# A nanobody against D-ribose pyranase, one replacement at a time

The surface of D-ribose pyranase covered by this nanobody centred on a helix and the strand and proline leading into it. A neighbouring helix offered a serine and an aspartate, and a nearby loop presented another aspartate beside nonpolar residues.

Target sequence: MKLGRILNKKLNTAIAGMGHGDVLMICDAGFPIPTDEQRIDLALEKDCPTIEQLMDLILSDFCYERVIVASEMKDYNRPLYDFVERTCARCPVEGVPYAQFMAEMPKKAKYIVRSGAFNPYGNIAFVSAIDAPRWWNKEGLVVPDVYKGRA

Starting nanobody: QVQLQESGGGLVQAGGSLRLSCAVSGSISSLDTVGWYRQAPGKQREFVASITSDGRTHYRDSVKGRFTISRDNAKNTVYLQMNSLKPEDTAVYYCNAYKLTGEGPYGVDEYWGQGTQVTVSS

Predicted complex (target, then binder):
């Protein structure tokens, strides 16, 4: 039996397959996911799972370097925005206009994890990073200046 | 139908400035976002800057502090002021617009101009 927190087969497969710069999304219950290949459908019913539950779970096993939301979230869904900002303290939360996010992000995402959330502007994109501390943690390596704060 | 017409591209030396214009046919106020993308030869098209109908601006990190996007609703025009230009800014610059449709919170229409060449010599 798997000992880590994530037990869902497709979600584990998706996270294991994420390379540097790949995009993983968490979306609300109504989000139009373009392809079945991208779809990781965990929605059970209204607000089950929540976006907050999925963020807590996924980020326990996923290394990211950028977090992107619709800029409208900060103004019109401040509780969710504050949760995202608190949870993703390693990098600033980037905002893009909602129309731009909707037009572009579904095309970029390798995987889109569907929540049950009825939560306006409840769509978050994560850009996958490398695990820099482990990446440079071998005898004989010299950490370039660009990575010294991260390694 | 919305049409976008770019102008103001050209050849400039590094450190120089250019101002791009995007003329919008019809009312610019009907568009939720107007912005600029660029594509260098052999590279993917990349976001540069955008401005919302309520005046909020967003920039690619590499152009922050150097580029300024603005809009003039009376002239139905969006501007990109590009200062301190670098050779890596060389690309075709495309005006783009997004419009949320009346088909709920997820529908969006997408519009593109034909592009204008910006070349920055070292």
């Amino acid at each position: 039996m798997k000992l880590g927190r994530i037990l869902n087969k497709k979600l584990n497969t998706a996270i294991a397959g994420m390379g540097h710069g790949d995009v993983l999304m968490i979306c609300d219950a109504g989000f139009p996911i373009p392809t079945d290949e991208q779809r990781i459908d965990l929605a059970l019913e209204k607000d089950c799972p929540t976006i907050e539950q999925l963020m807590d779970l996924i980020l326990s096993d996923f290394c990211y370097e950028r977090v992107i939301v619709a800029s409208e979230m900060k103004d019109y869904n401040r509780p969710l925005y504050d949760f995202v900002e608190r949870t993703c303290a390693r990098c600033p939360v980037e905002g893009v206009p909602y129309a731009q996010f909707m037009a572009e992000m579904p095309k970029k995402a390798k995987y889109i994890v569907r929540s049950g959330a009825f939560n306006p502007y409840g769509n978050i994109a994560f850009v996958s990073a490398i695990d820099a501390p482990r990446w440079w943690n071998k005898e004989g390596l010299v950490v370039p200046d660009v990575y010294k704060g991260r390694a | 139908q919305v049409q976008l017409q770019e102008s103001g591209g050209g050849l400039v030396q590094a450190g120089g400035s250019l101002r791009l214009s995007c003329a919008v046919s019809g009312s610019i106020s009907s568009l939720d976002t107007v912005g600029w993308y660029r594509q260098a030869p052999g590279k993917q098209r990349e976001f540069v800057a955008s401005i919302t109908s309520d005046g909020r601006t967003h920039y690619r990190d590499s152009v922050k502090g150097r580029f300024t996007i603005s809009r003039d609703n009376a002239k139905n025009t969006v501007y990109l002021q590009m200062n301190s230009l670098k050779p890596e800014d060389t690309a075709v610059y495309y005006c783009n617009a997004y419009k949320l449709t009346g088909e709920g919170p997820y529908g969006v229409d997408e519009y593109w101009g034909q592009g204008t060449q910006v070349t920055v010599s070292s």

Residues are numbered sequentially along each chain, not by an antibody scheme. All structures and binding changes here were computed predictions, and none was measured. Each variant was compared with its parent, the best design up to that point.

## The CDR3 base, CDR1 and CDR2

For E110->D, the predicted direction of binding was sharply downward. Binder E110, near the end of CDR3, had formed a salt bridge with target K107, and the variant could not be placed reliably on the target. Aspartate keeps the charge on a shorter side chain, so it may have held that charge in an unsuitable spot.

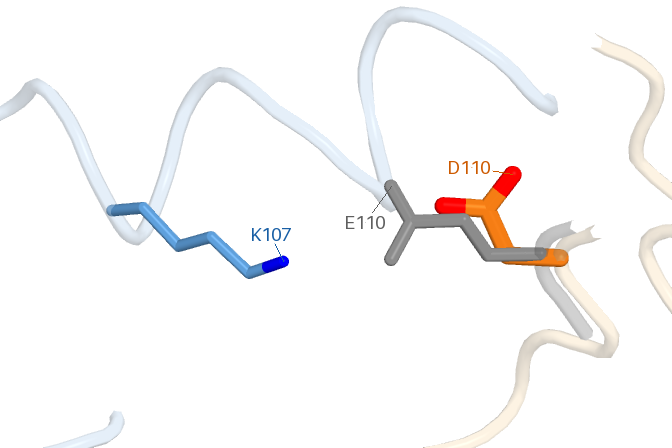
E110->D, overlaid on the parent's pose near target K107, with the old side chain gray, the new one orange and target residues blue. Throughout, dashed lines are the polar contacts of just the one model drawn; the description keeps to bonds found in a majority of the models.

When introduced into CDR1, T33->V had essentially no effect on predicted binding. Threonine and valine have similar shapes, and both rested against target P97, which suggests that the hydroxyl added little. The parent kept T33.

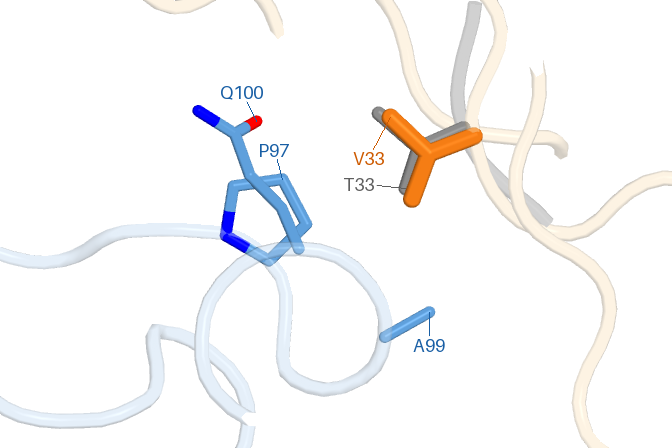
T33->V with target P97, A99 and Q100.

The predicted outcome for R56->I in CDR2 was a large loss. The arginine had paired with target D75, whereas the variant had no dependable binding mode. Isoleucine cannot make that salt bridge, and its branching next to the backbone may also have suited the loop poorly.

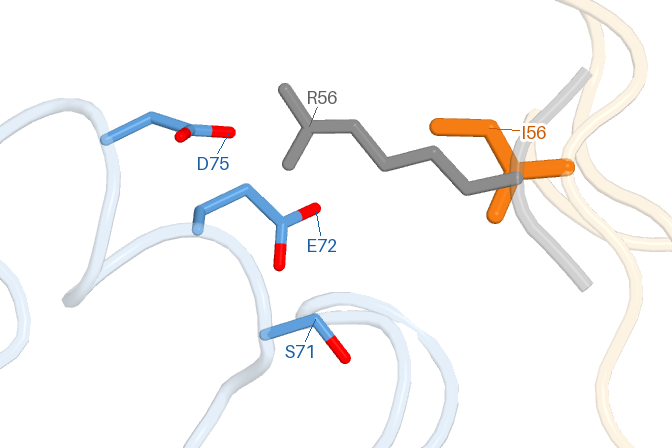
R56->I with target S71, E72 and D75.

## CDR3 against the central helix and the aspartate loop

With L100->W introduced, modelled affinity fell steeply. The binder's leucine had lain against target Y98 and A99, at the start of the central helix. No convincing complex emerged with tryptophan, perhaps because its rings needed more room than the site offered.

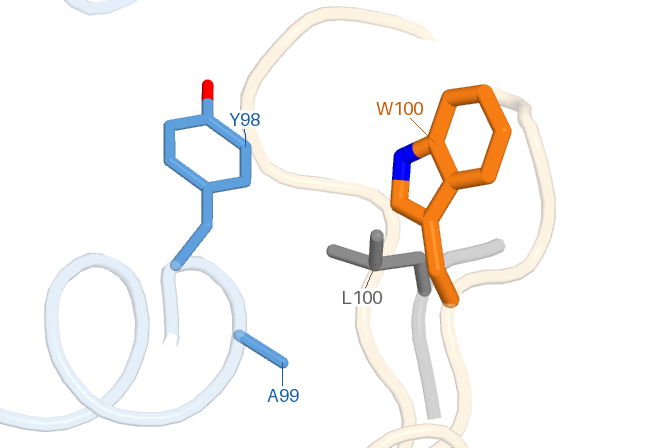
L100->W, overlaid on the parent's pose, with target Y98 and A99.

What Y106->S produced was much weaker predicted binding. Binder Y106 had hydrogen-bonded to target D28 while nestling against D28, G30, F31, P32 and M102. The variant's placement was uncertain; serine retains a hydroxyl but was probably too short to reach the aspartate or fill the space.

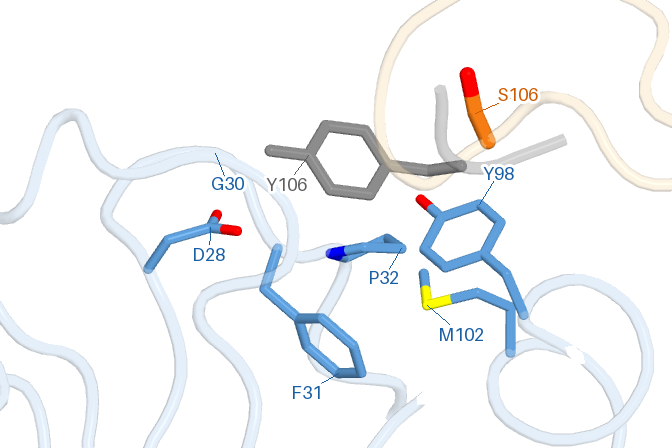
Y106->S with target D28, G30, F31, P32 and M102.

For Y106->N, too, predicted binding went far down, leaving no trustworthy model of the interface. Asparagine can donate hydrogen bonds, but it likely lacked both the tyrosine's reach toward target D28 and its broad contact with the loop.

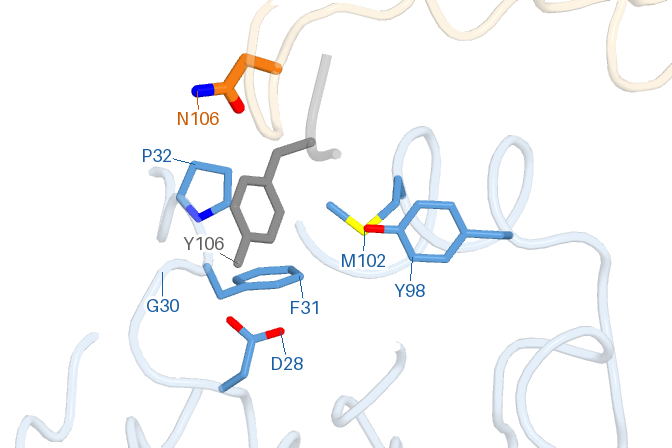
Y106->N, overlaid on the parent's pose, with target D28, F31 and P32.

Introducing Y106->K impaired predicted binding, though less severely. Lysine is long and could in principle pair with target D28, but the modelling did not settle on a complex. Positive charge alone apparently did not replace the ring and its hydrogen bond.

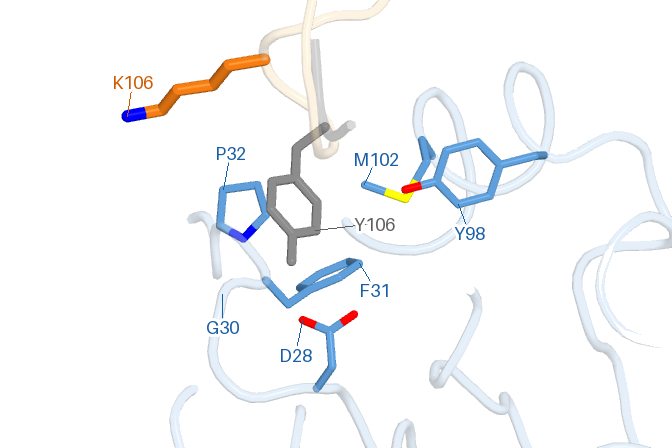
Y106->K, overlaid on the parent's pose, with target D28, P32 and M102.

## CDR2 and CDR3 along the central helix

The computed outcome for S50->E was a heavy loss. Binder S50, in CDR2, had hydrogen-bonded to target Q100, and the variant lacked a reliable fit. Glutamate probably brought too much bulk, along with a charge that is costly to bury.

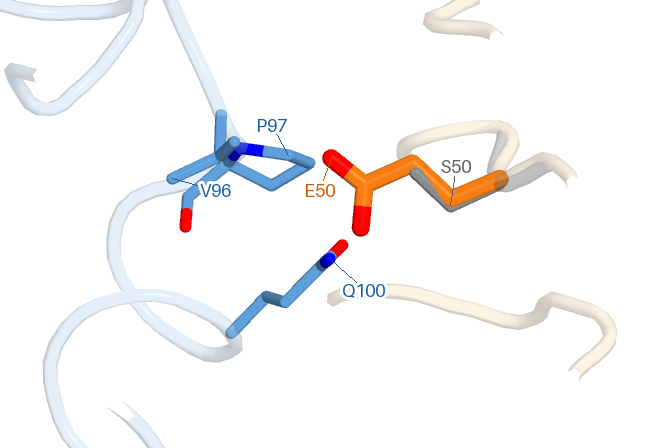
S50->E, overlaid on the parent's pose, with target V96, P97 and Q100.

With P105->N in CDR3, predicted affinity rose, and this variant became the parent. Both residues made a backbone hydrogen bond to target Y98, so the contacts did not explain the gain. Removing proline's constraint may have let the loop sit more comfortably.

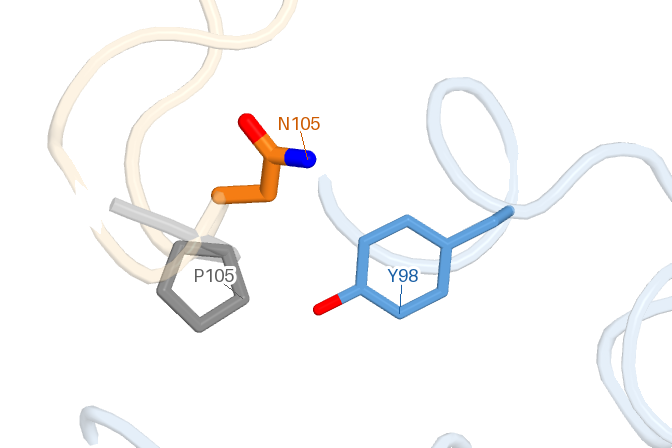
P105->N with target Y98.

On that parent, S50->R produced far weaker predicted binding. The serine's hydrogen bond to target Q100 gave way to a poorly defined complex. Since long side chains of either charge fared badly here, limited space is the simplest inference.

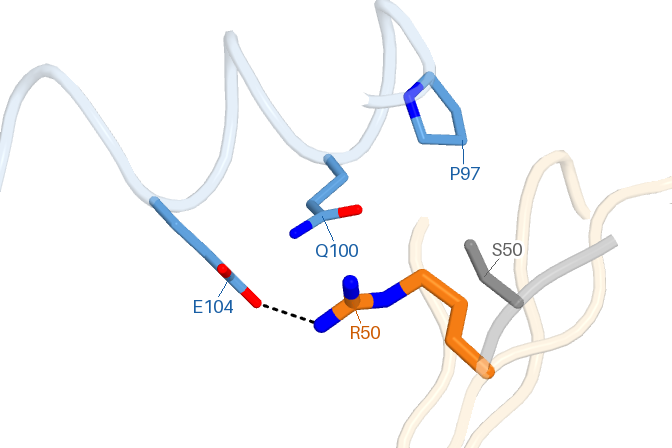
S50->R with target P97, Q100 and E104.

## The salt bridges to target D75 and K107

For R56->L, predicted binding showed no real shift. Leucine gave up the salt bridge to target D75 and only grazed S71. Binder H58 also lost its hydrogen bond to target S71, and binder Y98 its packing against target E104. The bridge therefore seemed dispensable in this parent. The earlier isoleucine result could reflect either side-chain shape or the different parent. R56 was retained.

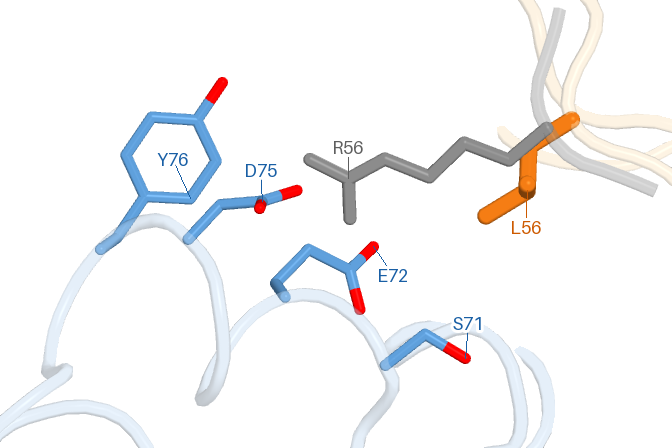
R56->L with target S71, E72, D75 and Y76.

Introducing E110->Q also left predicted binding about the same, and it was not carried forward. Glutamine lost the salt bridge to target K107 and just brushed A103. Binder D54 gained a hydrogen bond to target Y76, while binder S50 lost its bond to target Q100, and binder Y37 and Y98 stopped packing against target E104. These shifts may have balanced out, but a negative charge at binder position 110 did not appear essential.

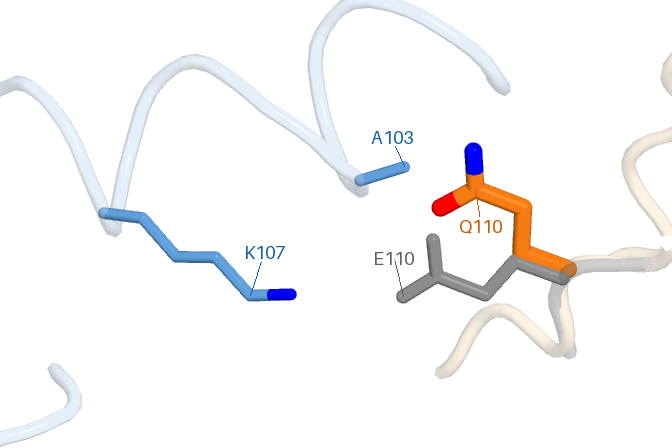
E110->Q with target A103 and K107.

## Along CDR3

The predicted outcome for Y106->K, now in the parent carrying N105, was a large loss. Here the tyrosine had hydrogen-bonded to target D28 and lain against D28, G30, F31 and P32. Lysine again gave no credible arrangement, so the neighbouring replacement had not rescued it.

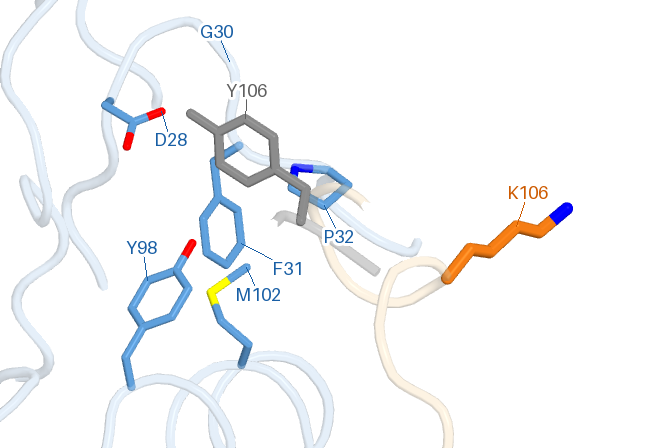
Y106->K, overlaid on the parent's pose, with target D28, G30, F31 and P32.

With L100->P introduced, computed affinity dropped sharply and the binding geometry became uncertain. Proline probably could not reproduce leucine's contact with target Y98 and A99, and it may have distorted the backbone. Together with the tryptophan result, this suggested a site sensitive to shape.

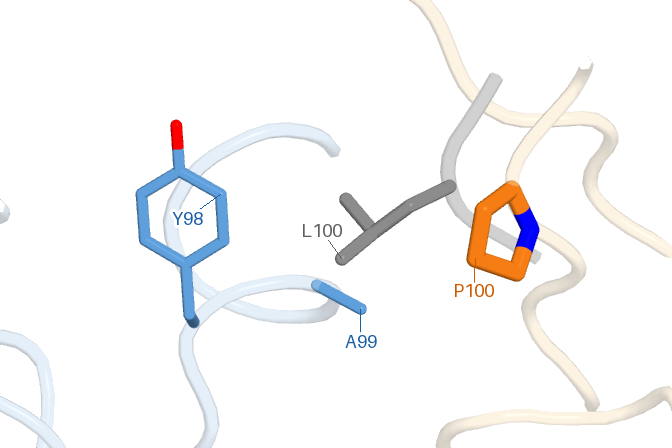
L100->P, overlaid on the parent's pose, with target Y98 and A99.

What Y106->F produced was weaker predicted binding. The ring still touched target G30 and P32, but the hydrogen bond to D28 disappeared, as did the packing against D28 and F31. Because only the hydroxyl was removed, this pointed to the value of a donor that reaches the aspartate.

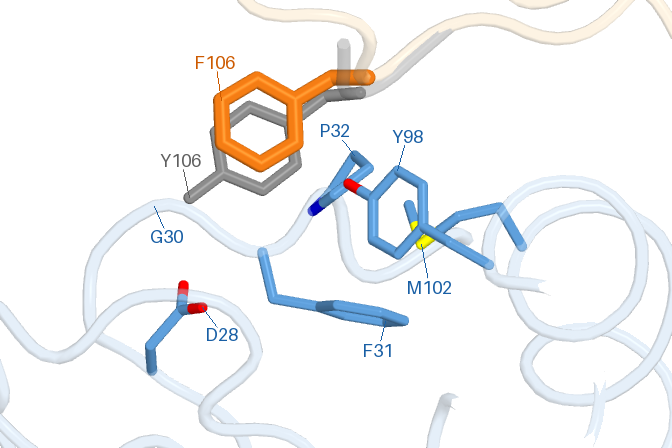
Y106->F with target D28, G30, F31 and P32.

Repeated on the N105 parent, E110->D again sent predicted binding far downward. The salt bridge to target K107 gave way to an unresolved interface. Since neutral glutamine had been tolerated, side-chain length seemed to matter more than charge.

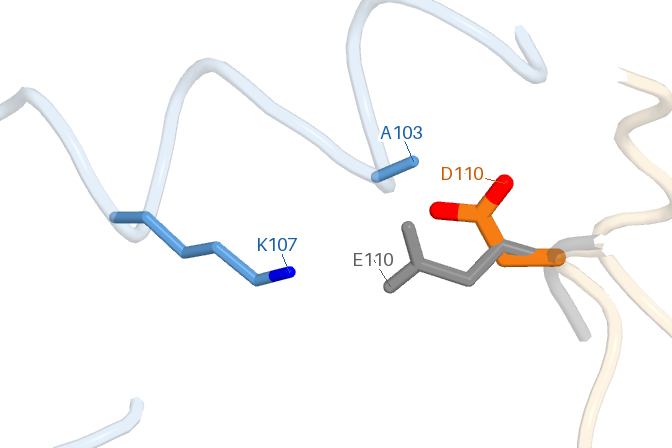
E110->D, overlaid on the parent's pose, with target A103 and K107.

When introduced into the same parent, Y106->R improved predicted binding, and it was carried forward. Arginine replaced the hydrogen bond to target D28 with a salt bridge, while keeping only the P32 part of tyrosine's packing. Its long reach and flat, multi-donor guanidinium group may have engaged the carboxylate in a way that lysine could not.

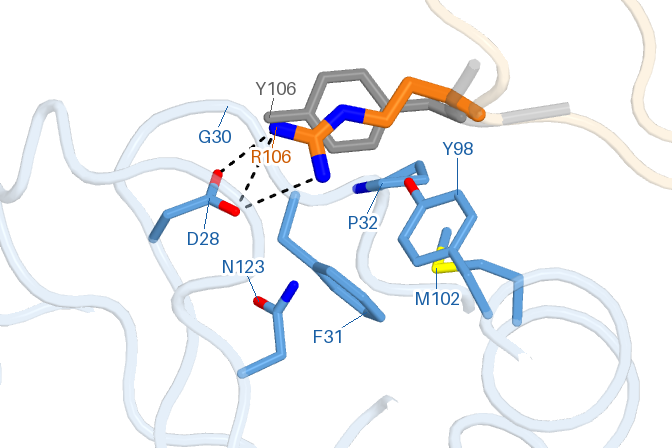
Y106->R with target D28, P32, M102 and N123.

## CDR2 against the strand

The predicted outcome for H58->Y was a gain, and the replacement was kept. Like histidine, tyrosine hydrogen-bonded to target S71 and lay against S71, V96 and P97, but it also reached G95. Elsewhere, binder D32 in CDR1 came into contact with target A99. The larger ring probably covered the strand more fully without sacrificing the polar link.

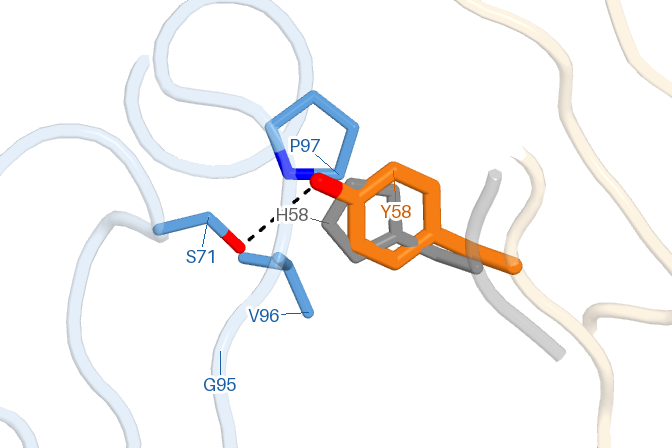
H58->Y with target S71, G95, V96 and P97.

## The whole interface

The best design overall carried H58->Y + P105->N + Y106->R, and its predicted binding was far better than that of the starting nanobody, with a confidently modelled interface.

Final nanobody: QVQLQESGGGLVQAGGSLRLSCAVSGSISSLDTVGWYRQAPGKQREFVASITSDGRTYYRDSVKGRFTISRDNAKNTVYLQMNSLKPEDTAVYYCNAYKLTGEGNRGVDEYWGQGTQVTVSS

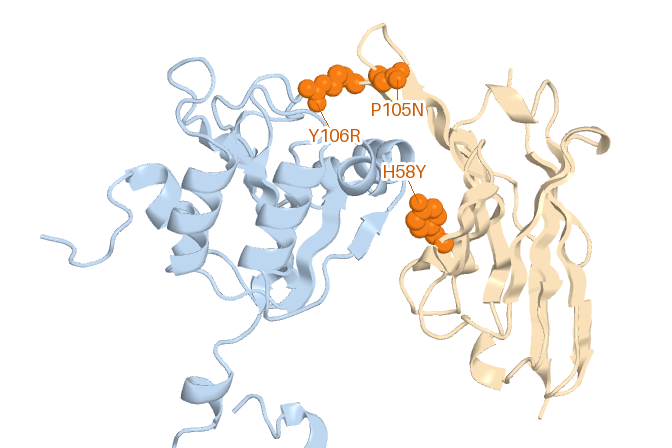
The final complex, with the target pale blue, the binder pale orange and the side chains that differ from the start as orange spheres.

In CDR3, the predictions favored a long hydrogen-bond donor at binder position 106, directed at target D28. Arginine did best and tyrosine next, whereas serine, asparagine, lysine and phenylalanine all lost ground. They also favored asparagine over proline at 105, leucine over tryptophan or proline at 100, and the length of glutamate or glutamine at 110, where aspartate was the residue to avoid.

In CDR2, they favored tyrosine at 58, spanning target S71 and the strand, and a small serine at 50 over long, charged side chains. Position 56 accepted arginine or, in the N105 parent, leucine, while isoleucine did poorly in the starting design. In CDR1, either threonine or valine at 33 suited target P97. Binder Y37, F47, Y98 and V108 also lined the central helix in the final model, but they were never replaced, so their preferences remain untested.